Substitutions in an antibody Fv modelled against a MerR-type protein

The target is a bacterial HTH MerR-type domain-containing protein, with the sequence: MDQNNKKRLKLEDLPDLLTVREVSELLRVSPLTIKRWGKRGKLPAIRINSRGDRRYKKEAVLWLLGMQSKEE

The starting antibody Fv has the sequence: VH: QVQLVQSGAEVKKPGASVKVSCKGSGYTFKKSTIHWVRQAPGQRLEWIGEIFLGLGLTKYNQKFKGRVTLTVDISASTAYMELSSLRSEDTAVYYCARRYKYGGYGMSIWGQGTLVTVSS VL: DVVMTQSPLSLPVTPGEPASISCRSSQSVVLLGGLTNLNWYLQKPGQSPQLLIYGVSNRFSGVPDRFSGSGSGTDFTLKISRVEAEDVGVYYCMQHRIFSATFGQGTKVEIK

Co-folded model of the target and the binder:
Amino acid sequence: MDQNNKKRLKLEDLPDLLTVREVSELLRVSPLTIKRWGKRGKLPAIRINSRGDRRYKKEAVLWLLGMQSKEE
Amino acid sequence: QVQLVQSGAEVKKPGASVKVSCKGSGYTFKKSTIHWVRQAPGQRLEWIGEIFLGLGLTKYNQKFKGRVTLTVDISASTAYMELSSLRSEDTAVYYCARRYKYGGYGMSIWGQGTLVTVSS
Amino acid sequence: DVVMTQSPLSLPVTPGEPASISCRSSQSVVLLGGLTNLNWYLQKPGQSPQLLIYGVSNRFSGVPDRFSGSGSGTDFTLKISRVEAEDVGVYYCMQHRIFSATFGQGTKVEIK
């Protein structure tokens, strides 16, 4: 059991779809800014339910950072 | 071998548009990013934008806001840069470039360049 | 925008002697996730640019070990330990951040 519970964010540990919170933590940018990027087409969001919950493709977030796949 | 081959030189009048092609070979085209960079005579390299081919996502240098469009034809392994409302200061050599697996995030593969001349 | 400032802009050298090129950014260019996407390119006369150094200090495949990169934060340096005749050309630093990338002005290295 992990007693100190706090983990550093690692790119390889992230799922293929990220929540706004995960993107916010990874980029250190407010959730509002991330949603604005989605509205402006800079980082497209996937809506997963009628409440409008958003997911972001990890691949798109990595590309935004300039951190594409190392192997092609 | 991995290479990018660009379309030939173009001469345009102010107000026209130009579309430069960049054909890739020797690698899996759709999983890459193509950057576009230009160089006016005697000037520095200038980044125009990039397109992530797998998701069709684009980034543009704000200097070119509304005038540049990056597209791709995956079946033809060809990326395109279209620049509209041309001005004389758009005269430059236009390059496409991409990263390759041994160059990290650097642009290690460059096309030969396409001279675009805008003159009245 | 992040402004990249190179120094010097012109660098005449004697073959066999060292050369050093400075690149400074107007803002930190460290990406989240710990990488610094700071690269160095050489454009030889009449050629397309070629990648020399990526990620501050990593030599691209085939680049001679006389080239080295270093730096952090906003200050970066390219060194050539012993300049050779084929090293002439214009050297550019370049940063890539979330929505934009910018090049420095270039440093023209020539044999004096």

Binder residues carry H: or L: for the heavy or light chain, target residues have no prefix, and numbering is sequential along each chain. All structures and changes in binding are computed predictions, and none has been checked by measurement.

The site spans helices and loops. In the starting model, CDR-H2 lies against K57, E59, A60, W63 and L64, CDR-L3 meets W37, K42 and L64, and CDR-L1 reaches L26, L27 and R28. Each design is made from, and compared with, the best one so far, called the parent sequence.

1. L:H96->L is predicted to leave binding about the same. Neither histidine nor leucine at this CDR-L3 position keeps a steady contact with the target, so the added hydrophobicity apparently finds no partner. Elsewhere, L:L32 loses its contact with L27 at no evident cost. The parent sequence stands.

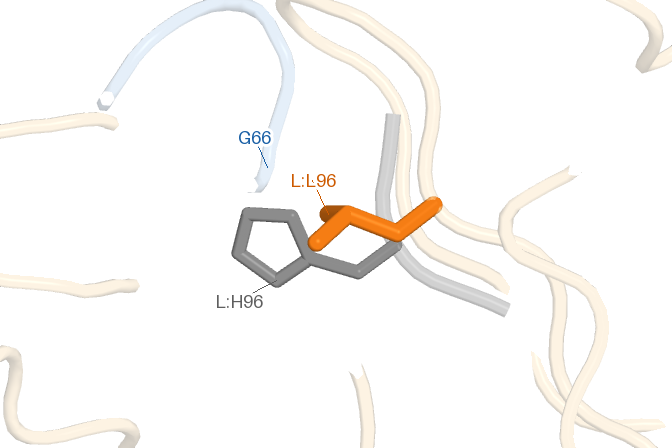
L:H96->L near G66, with the old side chain in gray, the new one in orange and the target in blue. Throughout, dashed lines are the polar contacts of just the one model drawn; only those that persist from model to model count as bonds in the text.

2. L:I98->L is predicted to strengthen binding. The isoleucine in CDR-L3 rests against W37 and L64, and leucine keeps both contacts while adding L65. The two side chains are isomers, which suggests a gain from shape: branching farther from the backbone may suit this nonpolar surface. The substitution is carried forward.

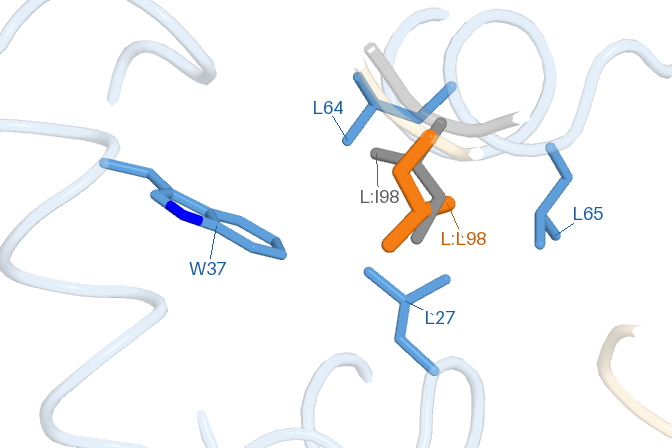
L:I98->L with L27, W37, L64 and L65 of the target.

3. With H:L55->D, binding is predicted to weaken. The leucine in CDR-H2 lies across K57, E59 and A60, whereas aspartate forms a salt bridge with K57 but sits close to the negative charge of E59. Repulsion and lost packing probably outweigh the ion pair, and leucine is retained.

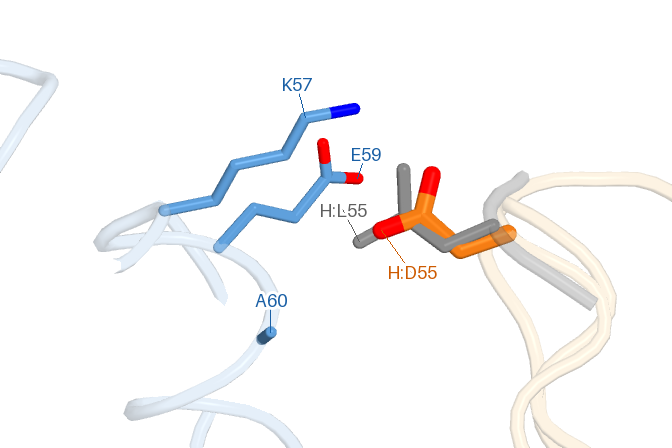
H:L55->D beside target residues K57, E59 and A60.

4. L:L32->Y, in CDR-L1, is predicted to strengthen binding. Leucine touches L26 and R28, while tyrosine lies against L9, L11, E25 and L26 and hydrogen-bonds to E25 and the backbone of L9. A large ring tipped with a hydroxyl seems suited to this mixture of nonpolar and polar groups. L:L31 also gains contact with L65, and L:L98 with L27. The tyrosine joins the parent sequence.

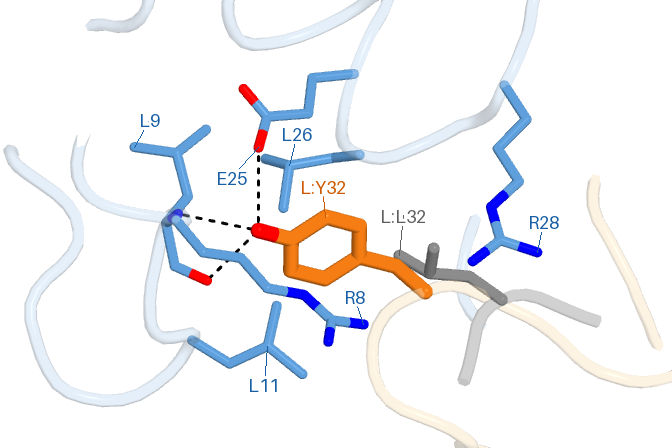
L:L32->Y among target residues R8, L9, L11, E25, L26 and R28.

5. L:G34->E has little predicted effect on binding. This CDR-L1 position makes no lasting target contact as glycine or as glutamate, so the new charge appears to go unused. Glycine stays.

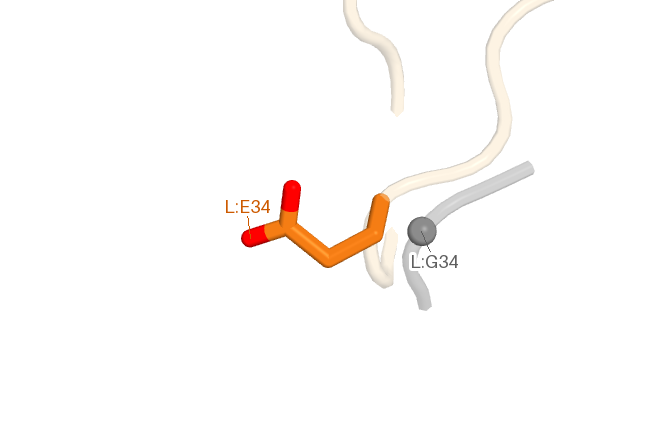
L:G34->E, with no target residue near enough to be drawn.

6. For L:G33->Q, predicted binding is essentially unchanged. The glycine in CDR-L1 only grazes R8 and R28, and the glutamine hydrogen-bonds to K7 through its own backbone. Meanwhile, the adjacent L:Y32 loses its packing against E25, which may offset the new bond. The substitution is not kept.

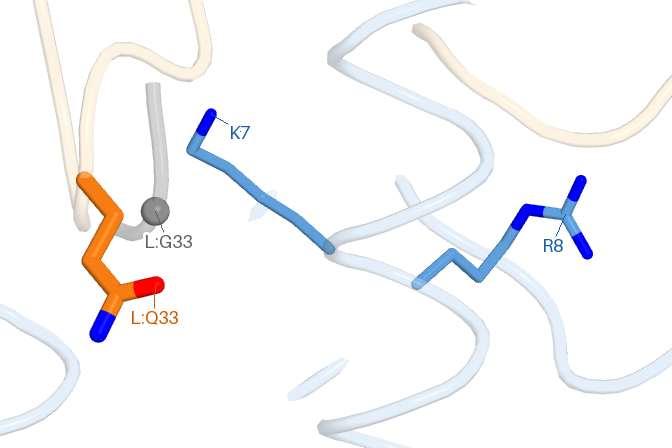
L:G33->Q next to K7 and R8 of the target.

7. H:T33->V is predicted neither to strengthen nor to weaken binding appreciably. Replacing a hydroxyl with a methyl group in CDR-H1 trades a hydrogen bond to Q68 for nonpolar contact with W63. The two interactions seem to be of similar value, and threonine remains.

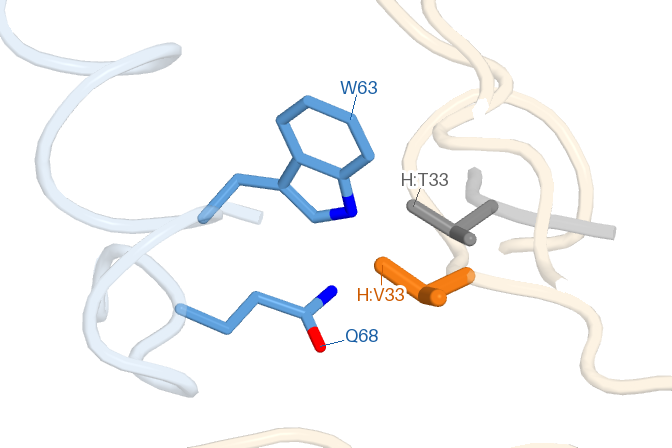
H:T33->V with target residues W63 and Q68.

8. H:E50->V is predicted to weaken binding greatly. The glutamate in CDR-H2 both touches W63 and hydrogen-bonds to it, and a valine side chain cannot make such a bond. That loss is a plausible cause, but the variant cannot be placed on the target with confidence, so its contacts are unknown. The parent sequence is unchanged.

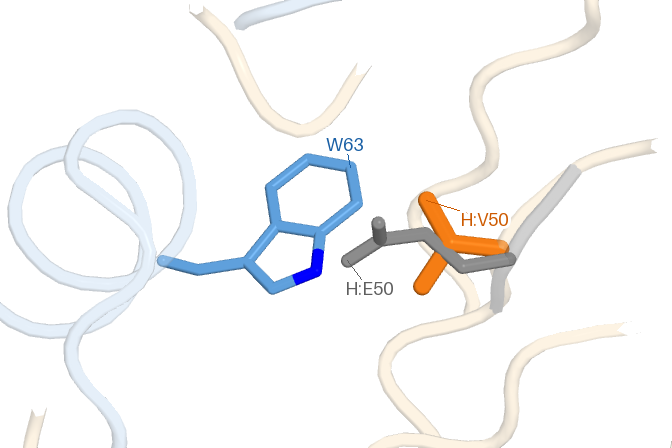
H:E50->V beside W63, with the variant laid onto the pose of the parent sequence.

9. Together, H:E50->D + H:F52->L are predicted to strengthen binding. The shorter aspartate keeps the hydrogen bond to W63 without packing against it, and leucine preserves the contacts that phenylalanine makes with E59 and W63. Two smaller side chains may let CDR-H2 fit more easily around the tryptophan, although the contacts do not explain the gain and neither substitution can be credited alone. Both are carried forward.

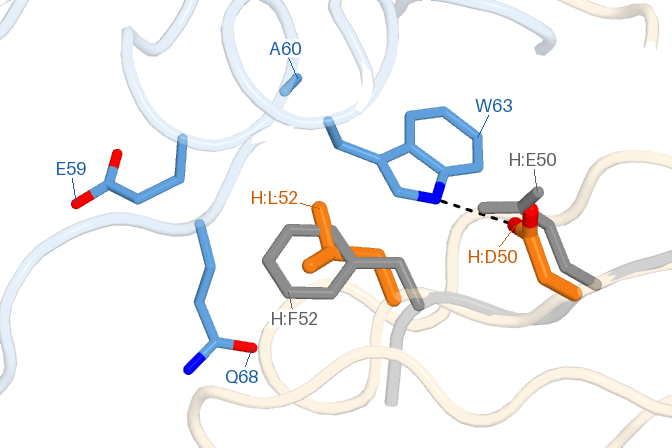
H:E50->D + H:F52->L with target residues E59, A60, W63 and Q68.

10. H:Y102->G leaves predicted binding much as it is. Removing this CDR-H3 ring gives up a contact with K70, and H:R99 loses its hydrogen bond to the backbone of G66. New contacts of H:R99 with Q68 and of H:K101 with E72 may compensate. The tyrosine is kept.

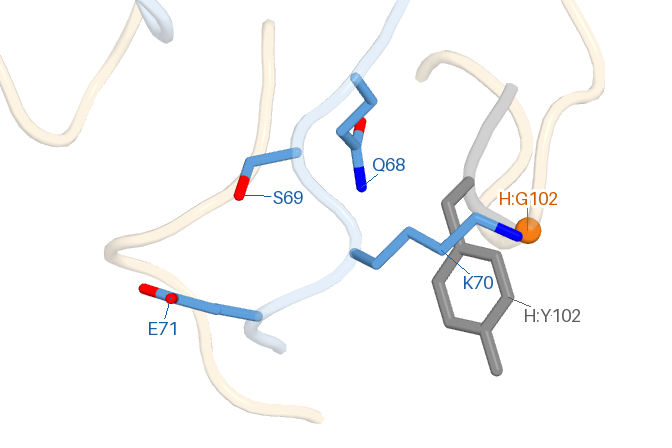
H:Y102->G alongside Q68, S69, K70 and E71 of the target.

11. H:Y105->G is predicted to be roughly neutral for binding. In the parent sequence this CDR-H3 tyrosine has no stable target contact, while glycine forms a backbone-to-backbone hydrogen bond with G66. H:R99 shifts its hydrogen bonding and packing from G66 to Q68, so the loop seems to exchange partners without net benefit. The design is not adopted.

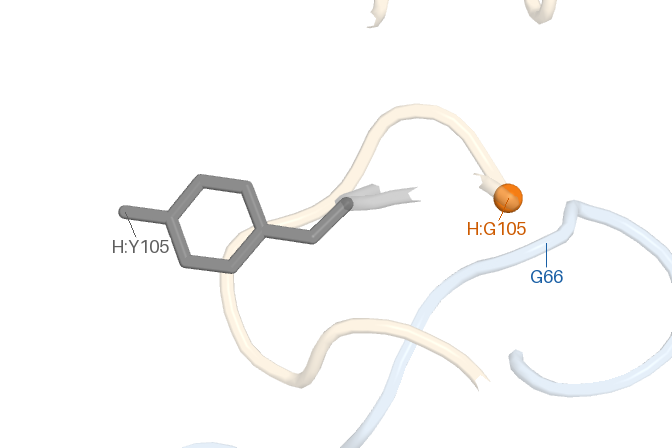
H:Y105->G near G66, with the earlier binder laid onto the new pose.

12. The pair H:L55->D + L:Y32->I is predicted to weaken binding. Aspartate again replaces the packing of leucine with a salt bridge to K57. Isoleucine touches only L26, losing both hydrogen bonds of the tyrosine and its contacts with L9, L11 and E25. H:L52 gains A60, but H:K59 parts from L64 and L:L35 from M67. Since H:L55->D is unfavorable alone in design 3, the share due to isoleucine is uncertain. Neither is kept.

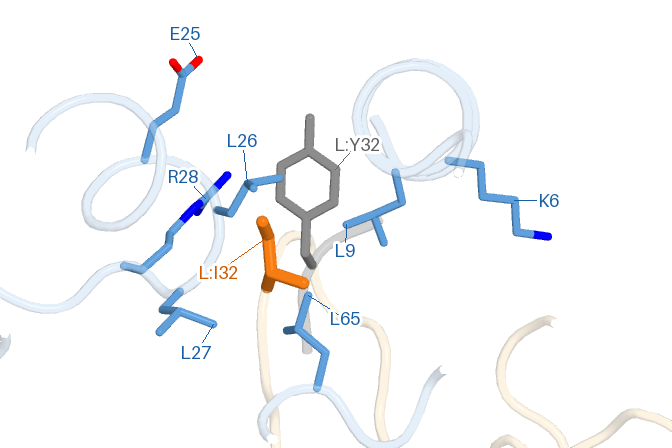
L:Y32->I with nearby target residues, including L9, E25, L26 and R28.

13. With L:A101->T, little change in binding is predicted. Neither residue at this CDR-L3 position engages the target steadily. H:R99 gains contact with Q68 and L:H96 a hydrogen bond to the backbone of L64, but these indirect changes bring no clear advantage, and alanine stays.

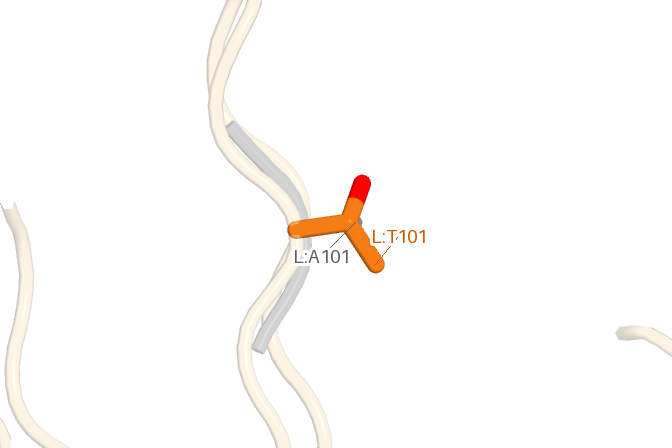
L:A101->T, with no target residue within drawing distance.

14. H:K101->Q + L:L98->D is predicted to weaken binding sharply. The CDR-H3 position only brushes the target before and after. L:L98, however, sits against L27 and L64 and shares a backbone hydrogen bond with L64, and aspartate holds none of these contacts. L:Y32 also loses its hold on L9 and H:R99 its bond to G66, although L:L35 and H:Y105 gain contacts. A charge facing a nonpolar patch is the likelier cause, but the two substitutions are not tested separately. The parent sequence stands.

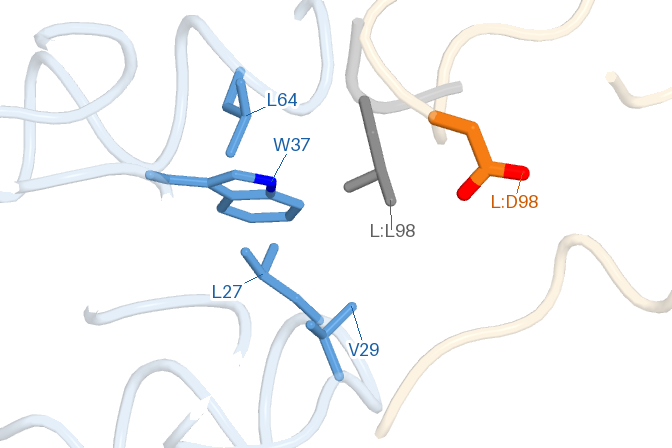
L:L98->D with target residues L27, V29, W37 and L64.

15. For L:Y32->R + L:L98->R, binding is predicted to weaken greatly. L:R32 touches E25 and L26 but lacks the hydrogen bonds of the tyrosine and its reach to L9 and L11. L:R98 keeps the backbone bond to L64, hydrogen-bonds to the backbones of L27 and R28, and packs against V29 and W37 in place of L27 and L64. Several heavy-chain contacts also shift. The new bonds may not repay the cost of drawing charged groups out of water, though the effect cannot be divided between the arginines. Neither is carried forward.

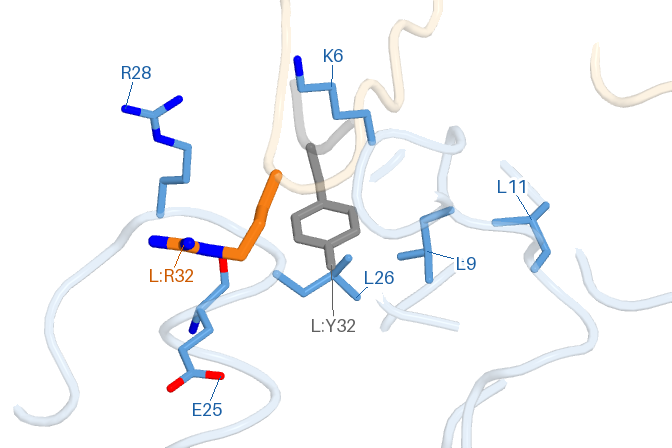
L:Y32->R among target residues K6, L9, L11, E25, L26 and R28.

The best design overall is design 9, which carries H:E50->D + H:F52->L + L:L32->Y + L:I98->L and is predicted to bind far more strongly than the starting Fv, with a confidently modelled interface. Its sequence is: VH: QVQLVQSGAEVKKPGASVKVSCKGSGYTFKKSTIHWVRQAPGQRLEWIGDILLGLGLTKYNQKFKGRVTLTVDISASTAYMELSSLRSEDTAVYYCARRYKYGGYGMSIWGQGTLVTVSS VL: DVVMTQSPLSLPVTPGEPASISCRSSQSVVLYGGLTNLNWYLQKPGQSPQLLIYGVSNRFSGVPDRFSGSGSGTDFTLKISRVEAEDVGVYYCMQHRLFSATFGQGTKVEIK

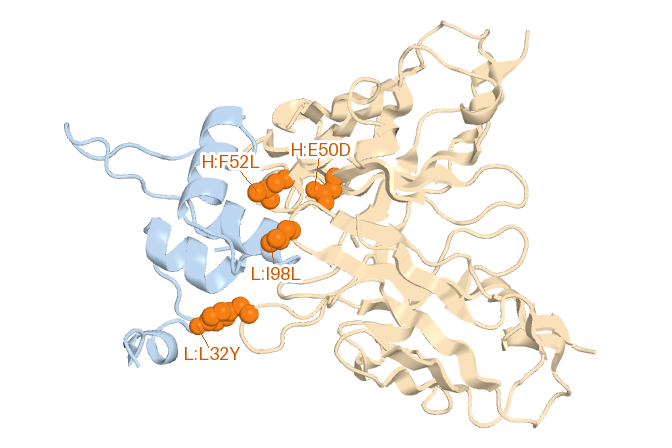
The whole final complex, with the target in pale blue, the binder in pale orange and the side chains that differ from the start as orange spheres.

Against this target, the predictions favor nonpolar coverage of the surface around W63 and L64, supported by a few well-placed hydrogen bonds. In CDR-H2 this means an acceptor for W63 at H:50, best as aspartate paired with leucine at H:52, and a leucine at H:55 across K57, E59 and A60. In the light chain they favor leucine at L:98 against L27 and L64, and tyrosine at L:32 to span L9, L11, E25 and L26. H:L57, H:K59 and L:F99 also line the interface, although no alternatives are tested there.

The predictions disfavor valine at H:50, aspartate at H:55, and the combinations that put a charge at L:98 or replace the tyrosine at L:32, even when a salt bridge or extra hydrogen bonds appear. Substitutions at positions with little target contact, or facing the target's C-terminal tail, are expected to change binding little.